Mutational analysis of a nanobody against a phosphopantetheine-binding protein

The target is a phosphopantetheine-binding protein from Actinomycetes.

Target sequence, possibly a single domain: MWDDRFEQILRPFLPFLPPQEELTPESDLKDLGLDSLGTVQLLGTLEEDYQVRFRDSALTMDTFRTAGVLWDTVRGMLQSTAS

Starting nanobody, numbered sequentially along the chain: AVQLQASGGGFVQPGGSLRLSCAASGFDFSSALMGWFRQAPGKEREFVSYIFLILDLTYYADSVKGRFTISRDNSKNTVYLQMNSLRAEDTATYYCAKLNRKGPPGSVGGADYWGQGTQVTVSS

The predicted pose of the binder on its target:
């Protein structure tokens, strides 16, 4: 569903996700080890790599709840910047 | 223009408490990443704490965890640092800063704007 780039960015912020275990859209990021510092760093990494800026409306803890929600948010921004 | 005004420093005995304030203007406060740093004489400026206001996420340097609390009042565009159980090694000039998201949030290079410092001196 997401590209390899997204998964490569996200996995380092999830210390409780085993390397061989699949990351799914339903994977809960906090349960997989995303903390306050990791959330801010992940946000900055996504903005830098995808050359996007999260709008205030996208900056909610729900956005960072699962991998699927986070990807949908990023994808929506990429589609907006492509026009 | 961005302005950051730190205040609330002073002299205190070991074990005492102080509350620092940082009044901010010139930017969208509610979505900012704000931080506190400190610099003792002859030492490098070091990270103390930050708050990412829109997500209410906080982080503390190990040396201050459990003793310092960062907080805010959005109606006053002000960030606070409550410092409890103060020690001699906490003696420093304390600076507030507006941080960017382009590097490690606790780095000095991650600060775009600095306030004036406020002196905290912990001495018996």
């Amino acid at each position: 569903m997401w590209d390899d780039r997204f998964e490569q960015i996200l996995r380092p912020f999830l210390p409780f996700l085993p390397p061989q275990e699949e990351l799914t859209p339903e994977s809960d990021l906090k349960d997989l080890g995303l903390d306050s510092l990791g959330t801010v760093q992940l946000l900055g990494t996504l903005e830098e790599d995808y050359q996007v800026r999260f709008r205030d409306s996208a900056l909610t803890m729900d956005t960072f709840r699962t991998a699927g929600v986070l990807w949908d948010t990023v994808r929506g921004m990429l589609q907006s910047t492509a026009s | 223009a961005v302005q950051l005004q730190a205040s609330g420093g002073g002299f205190v005995q070991p074990g005492g408490s102080l509350r620092l304030s940082c009044a901010a203007s010139g930017f969208d406060f509610s979505s900012a990443l704000m931080g506190w740093f400190r610099q003792a004489p002859g030492k490098e400026r070091e990270f103390v704490s930050y708050i990412f206001l829109i997500l209410d996420l906080t982080y503390y340097a190990d040396s201050v965890k459990g003793r310092f609390t960062i907080s805010r009042d959005n109606s006053k565009n002000t960030v606070y640092l409550q410092m409890n159980s103060l020690r001699a090694e906490d003696t420093a000039t304390y600076y507030c800063a507006k941080l960017n998201r382009k590097g490690p949030p606790g780095s000095v290079g991650g600060a775009d704007y600095w306030g004036q410092g406020t002196q905290v001196t912990v001495s018996s």

All structures and outcomes described here are computational predictions, and none has been tested by experiment.

The first round introduces p.Tyr50Val in CDR2 of the nanobody, and the variant scores below the starting design. Tyr50 lies against Leu37 and Val40 of the target, whereas the shorter valine makes no lasting contact. Binder Leu33 now reaches Val40, but apparently cannot make up for the lost ring.

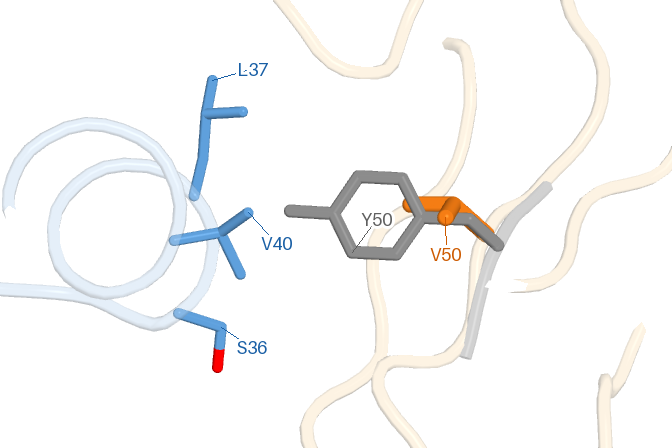
The p.Tyr50Val site beside target Ser36, Leu37 and Val40, with the old side chain in gray, the new one in orange and target residues in blue. Here and below, any dashes link polar atoms that lie close in one sampled model; the discussion ignores those that don't recur across predictions.

In CDR3, p.Arg101Tyr also scores below the starting design, which remains the running best. Arg101 touches target Leu43 and forms a salt bridge with Glu47, although it sits near the like charge of Arg53. Tyrosine spreads over target Val40, Leu43, Gly44 and Glu47 without a polar bond, and binder Pro105 loses Val40. The broader packing may not repay these losses.

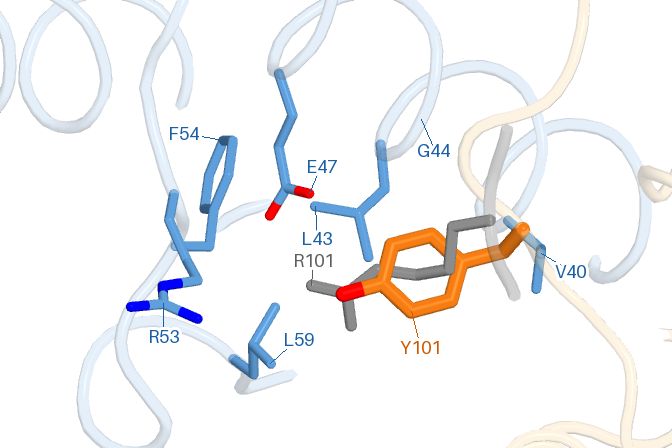
The p.Arg101Tyr site among target Val40, Leu43, Gly44, Glu47 and Arg53.

The third round combines p.Leu53Ile, p.Arg101Tyr and p.Gly106Leu. This design scores above the start and becomes the running best. Tyr101 rests on target Leu43, Gly44 and Glu47 and this time hydrogen bonds to Glu47, which also forms a salt bridge with binder Lys102. Leu106 meets target Leu37, where glycine made no stable contact, while position 53 stays off the interface. Elsewhere, binder Tyr50 gains hydrogen bonds to target Ser36 and the backbone of Ser36 and Leu37, and Pro105 leaves Leu37 and Val40. No single mutation can be credited, but since Tyr101 alone is unfavorable, one or both of its companions must matter.

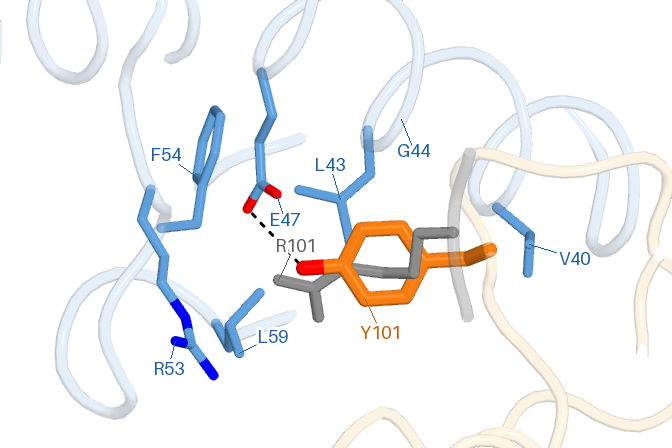
The p.Arg101Tyr site in the triple mutant, with target Leu43, Gly44, Glu47 and Arg53.

Applied together, p.Tyr101Pro, p.Lys102Gly and p.Leu106Gly score far below the running best. The variant cannot be placed reliably on the target, so its contacts are unknown. The mutations remove the hydrogen bond and salt bridge to target Glu47 as well as packing against Leu43 and Leu37. Proline and glycine may also reshape CDR3, and these effects cannot be separated.

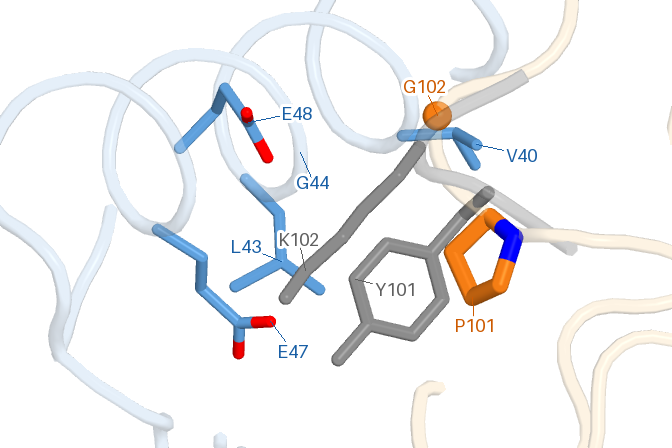
The p.Tyr101Pro and p.Lys102Gly sites, overlaid on the earlier design's pose, near target Leu43, Glu47 and Glu48.

With p.Tyr101Phe, the design scores below the running best. Phenylalanine lacks the hydroxyl that bonds to target Glu47, and its ring keeps Leu43 but trades Gly44 and Glu47 for Val40. Binder Leu33 also gains Val40, while Lys102 loses its salt bridge. In this background, the hydroxyl seems to help hold the loop against Glu47.

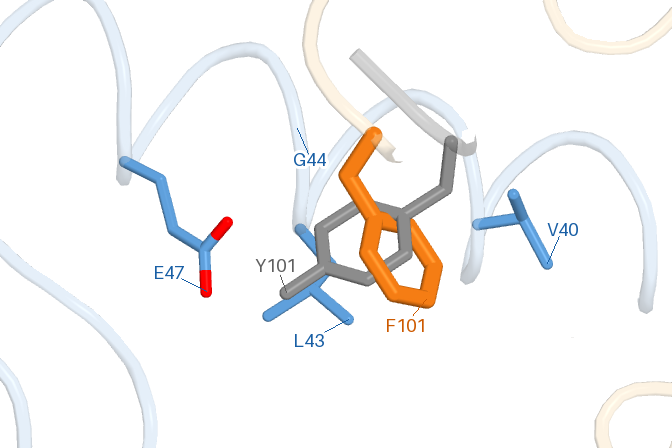
The p.Tyr101Phe site against target Val40, Leu43, Gly44 and Glu47.

The sixth round joins p.Ser31Lys, p.Leu55Lys and p.Tyr101Leu, and the result scores far below the running best, with no dependable model of the complex. Beforehand, Ser31 in CDR1 only grazes target Asp56, Leu55 lies on Leu59, Thr60 and Met61, and Tyr101 bonds to Glu47. A charge facing the largely nonpolar Leu59 patch and the loss of the tyrosine are both plausible causes, though neither is isolated.

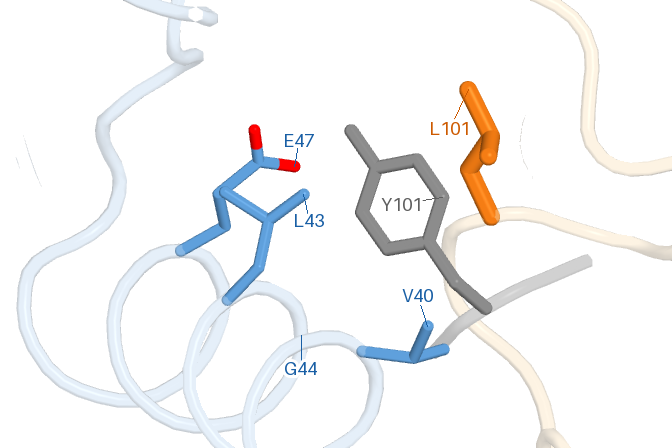
The p.Tyr101Leu site, superimposed on the earlier design's pose, with target Val40, Leu43, Gly44 and Glu47.

The CDR2 mutation p.Leu57Ile scores far below the running best. Leu57 fits against target Ser36, Thr39 and Met61, but its isomer yields no trustworthy binding arrangement. Because size and hydrophobicity hardly change, shape is the likely cause: isoleucine branches nearer the backbone and may not fit the same space.

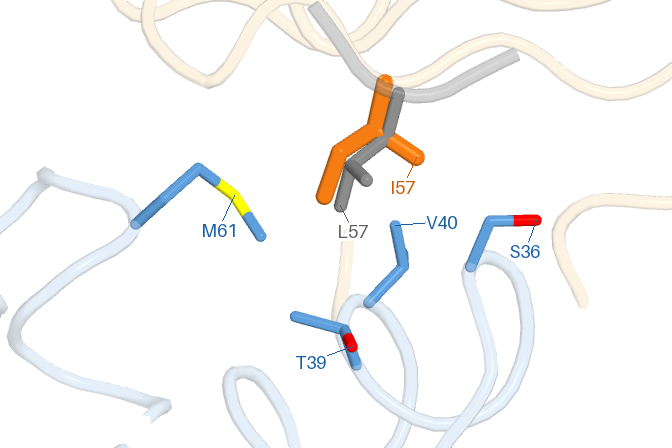
The p.Leu57Ile site beside target Ser36, Thr39, Val40 and Met61.

Next comes p.Ile54Asn, which scores below the running best. Ile54 contacts target Asp56 and Leu59, and asparagine retains only Leu59, although binder Leu55 picks up target Phe64. A polar amide is probably a poorer partner for the leucine than a hydrocarbon side chain is.

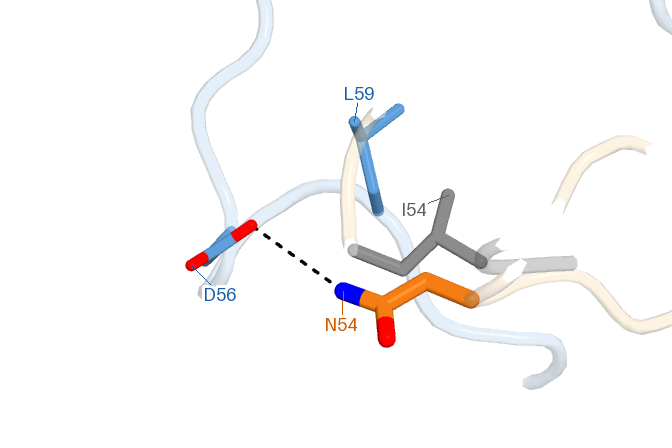
The p.Ile54Asn site with target Asp56 and Leu59.

The variant carrying p.Tyr59Glu scores far below the running best. Binder Tyr59 leans on target Leu37, whereas glutamate merely brushes Ser36 and Leu37, and binder Tyr50 loses its hydrogen bond to the Ser36 backbone. The ring thus appears both to cover Leu37 and to support Tyr50.

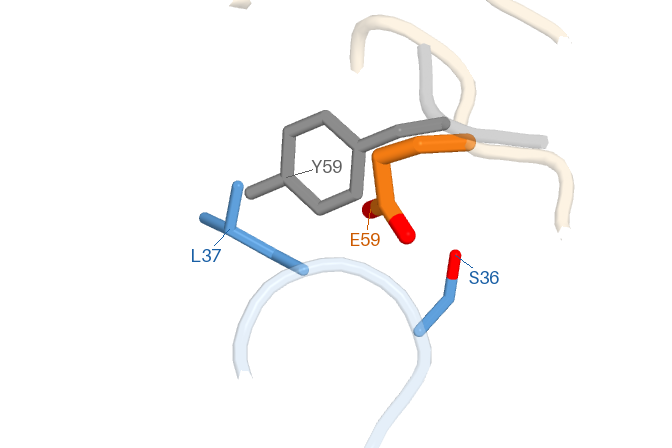
The p.Tyr59Glu site next to target Ser36 and Leu37.

In the tenth round, p.Tyr50Glu, p.Leu55Ile and p.Tyr101Phe together score far below the running best. No reliable complex emerges. The replaced residues had engaged separate parts of the target: Tyr50 at Ser36, Leu37 and Val40, Leu55 at Leu59 to Met61, and Tyr101 around Glu47. Since p.Tyr101Phe alone costs less, the CDR2 mutations probably add to the damage, in unknown shares.

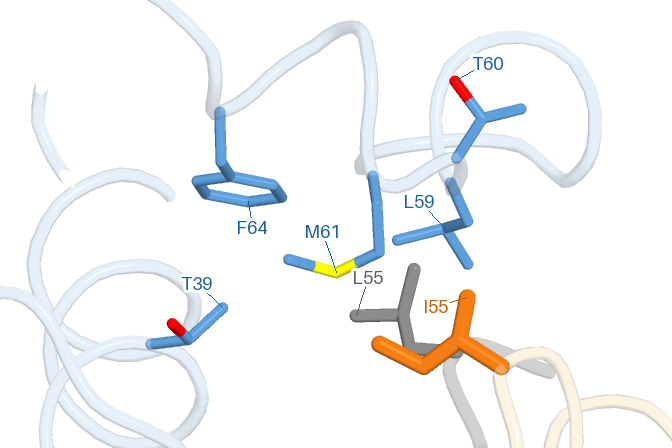
The p.Leu55Ile site, overlaid on the earlier design's pose, near target Leu59, Thr60, Met61 and Phe64.

The CDR3 mutation p.Lys102Arg scores above the running best and is carried forward. Lysine engages only target Glu47, while arginine forms salt bridges with both Glu47 and Glu48, and binder Pro105 regains target Val40. Arginine also touches the like-charged target Arg53, but the reach of its broad guanidinium group across the acidic patch seems to outweigh any repulsion.

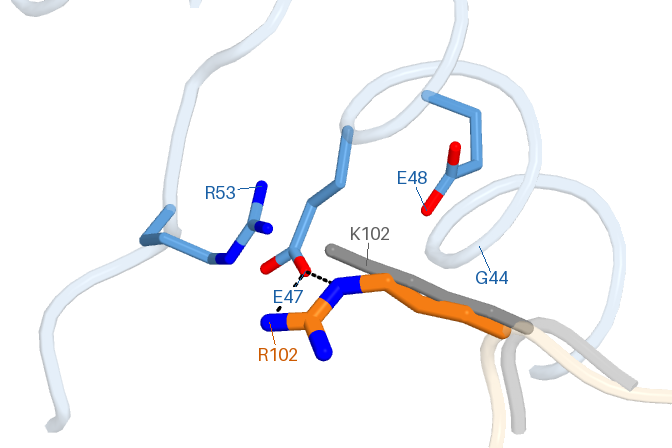
The p.Lys102Arg site among target Gly44, Glu47, Glu48 and Arg53.

In CDR1, p.Ser31Thr scores about level with the running best and is not retained. Serine and threonine both only skim target Asp56, so the added methyl group appears to have little to act on.

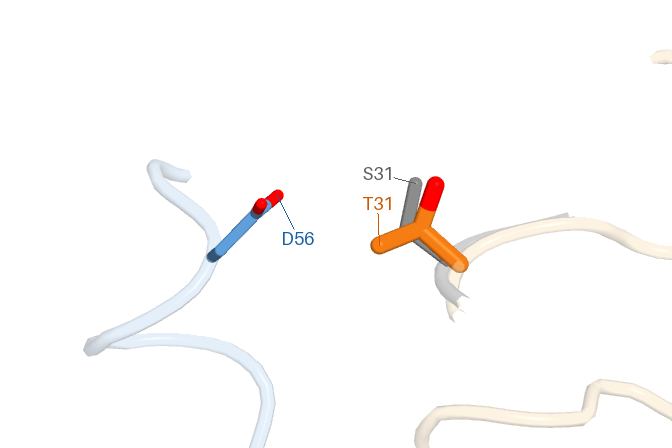
The p.Ser31Thr site near target Asp56.

The thirteenth round introduces p.Pro105Ile, and the variant scores above the running best and replaces it. Proline touches only target Val40 at this stage, whereas isoleucine covers both Leu37 and Val40. A larger aliphatic side chain plausibly suits these hydrophobic neighbors, which lie about one helical turn apart.

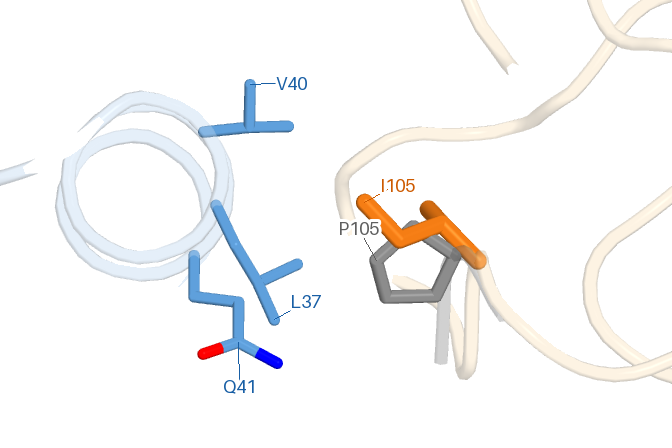
The p.Pro105Ile site against target Leu37, Val40 and Gln41.

On this background, p.Arg102Val scores below the running best. Arg102 here lies along target Gly44, Glu47 and Glu48, with a salt bridge to Glu47. Valine keeps only a contact with Glu48, and is presumably too short and too nonpolar for this acidic surface.

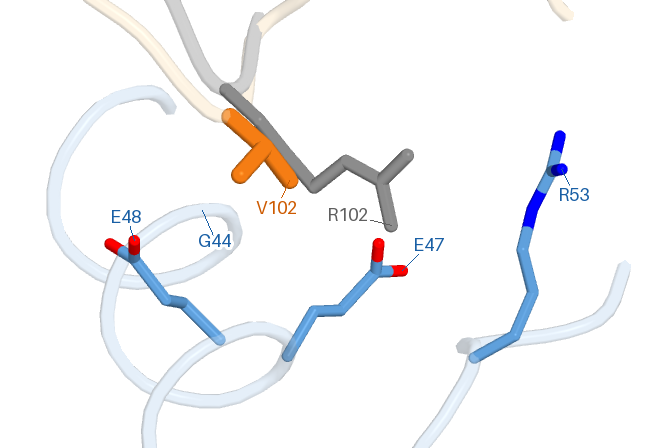
The p.Arg102Val site with target Gly44, Glu47, Glu48 and Arg53.

With p.Tyr59Val, the design scores far below the running best. Valine still contacts target Leu37 and adds Ser36, yet binder Tyr50 loses its hydrogen bonds to both residues. Glutamate at this position also disturbs Tyr50, which suggests that touching Leu37 is not enough and that Tyr59 helps maintain the neighboring hydrogen bonds.

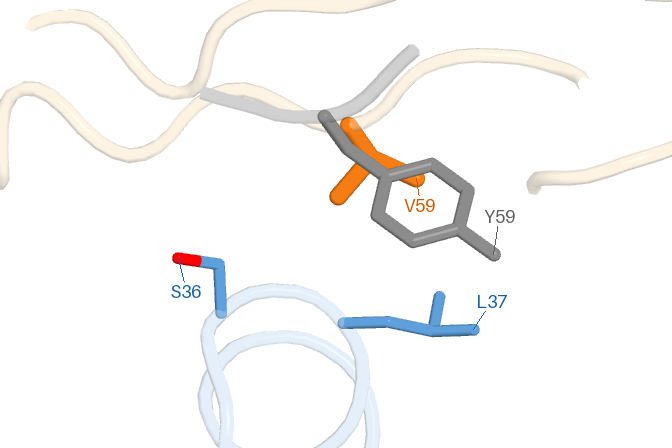
The p.Tyr59Val site beside target Ser36 and Leu37.

The mutation p.Leu55Phe scores far below the running best. Phenylalanine keeps target Leu59 and Thr60 but exchanges Met61 for Phe64. At the same time, binder Ile54 loses target Asp56 and binder Leu57 loses Met61. The bulkier ring seems to unsettle the fit of the surrounding CDR2 residues.

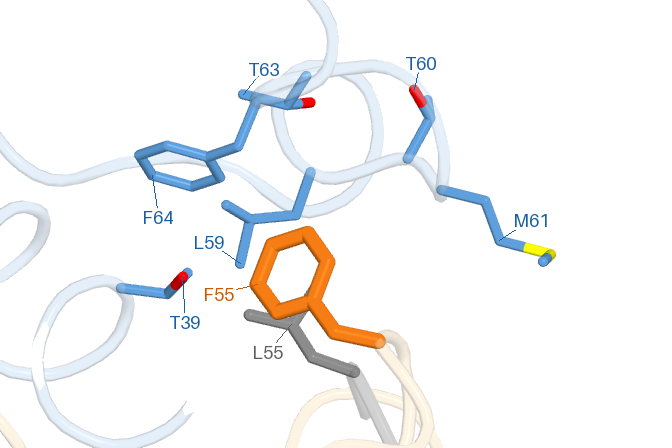
The p.Leu55Phe site among target Leu59, Thr60, Met61 and Phe64.

In the seventeenth round, p.Arg102Tyr scores about the same as the running best, and arginine stays. Tyrosine covers the same target residues, Gly44, Glu47 and Glu48, with a hydrogen bond to Glu47 in place of the salt bridge. The like-charge pairing with target Arg53 disappears, as does that between binder Asp28 and target Asp56. A positive charge therefore seems dispensable if the side chain spans this patch and bonds to Glu47.

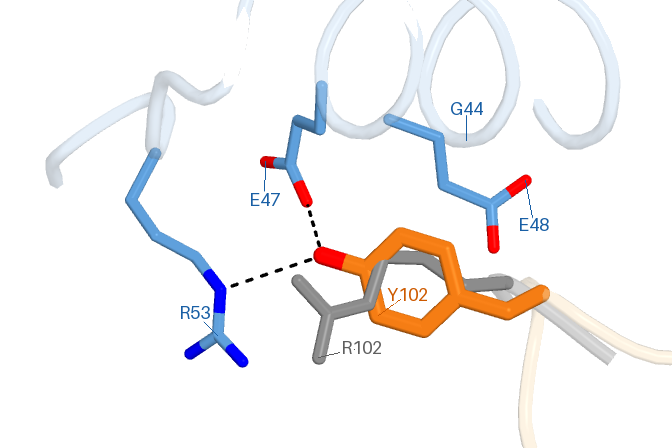
The p.Arg102Tyr site against target Gly44, Glu47, Glu48 and Arg53.

The best design overall carries p.Leu53Ile, p.Arg101Tyr, p.Lys102Arg, p.Pro105Ile and p.Gly106Leu. It scores far above the starting nanobody, and its interface is predicted with confidence.

Final sequence: AVQLQASGGGFVQPGGSLRLSCAASGFDFSSALMGWFRQAPGKEREFVSYIFIILDLTYYADSVKGRFTISRDNSKNTVYLQMNSLRAEDTATYYCAKLNYRGPILSVGGADYWGQGTQVTVSS

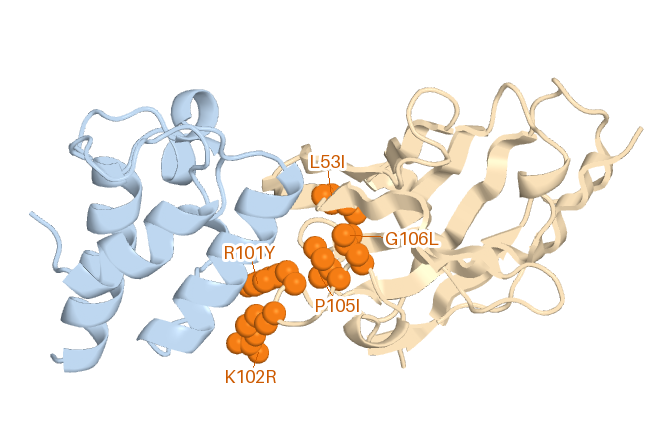
The final complex, with the target in pale blue, the binder in pale orange and side chains that differ from the start as orange spheres.

The predictions favor a binder that preserves the contact residues of CDR2. Tyr50 and Tyr59 cover target Leu37, with Tyr50 hydrogen bonding at Ser36 and Leu37, while Phe52, which is never varied, rests on Val40 and Leu43. Binder Ile54, Leu55 and Leu57 supply aliphatic shapes that fit around target Thr39, Asp56 and Leu59 to Met61. In CDR3, the predictions favor a hydrophobic side chain at position 105, over target Leu37 and Val40, and a long one at 102, arginine or tyrosine, that bonds to Glu47. They also favor tyrosine at 101 when it comes with Ile53 and Leu106, where its hydroxyl reaches Glu47. They disfavor small or acidic replacements for the CDR2 tyrosines, a polar residue at 54, an aromatic ring at 55, branching near the backbone at 57, and mutations at 101 or 102 that give up the polar bonds to target Glu47.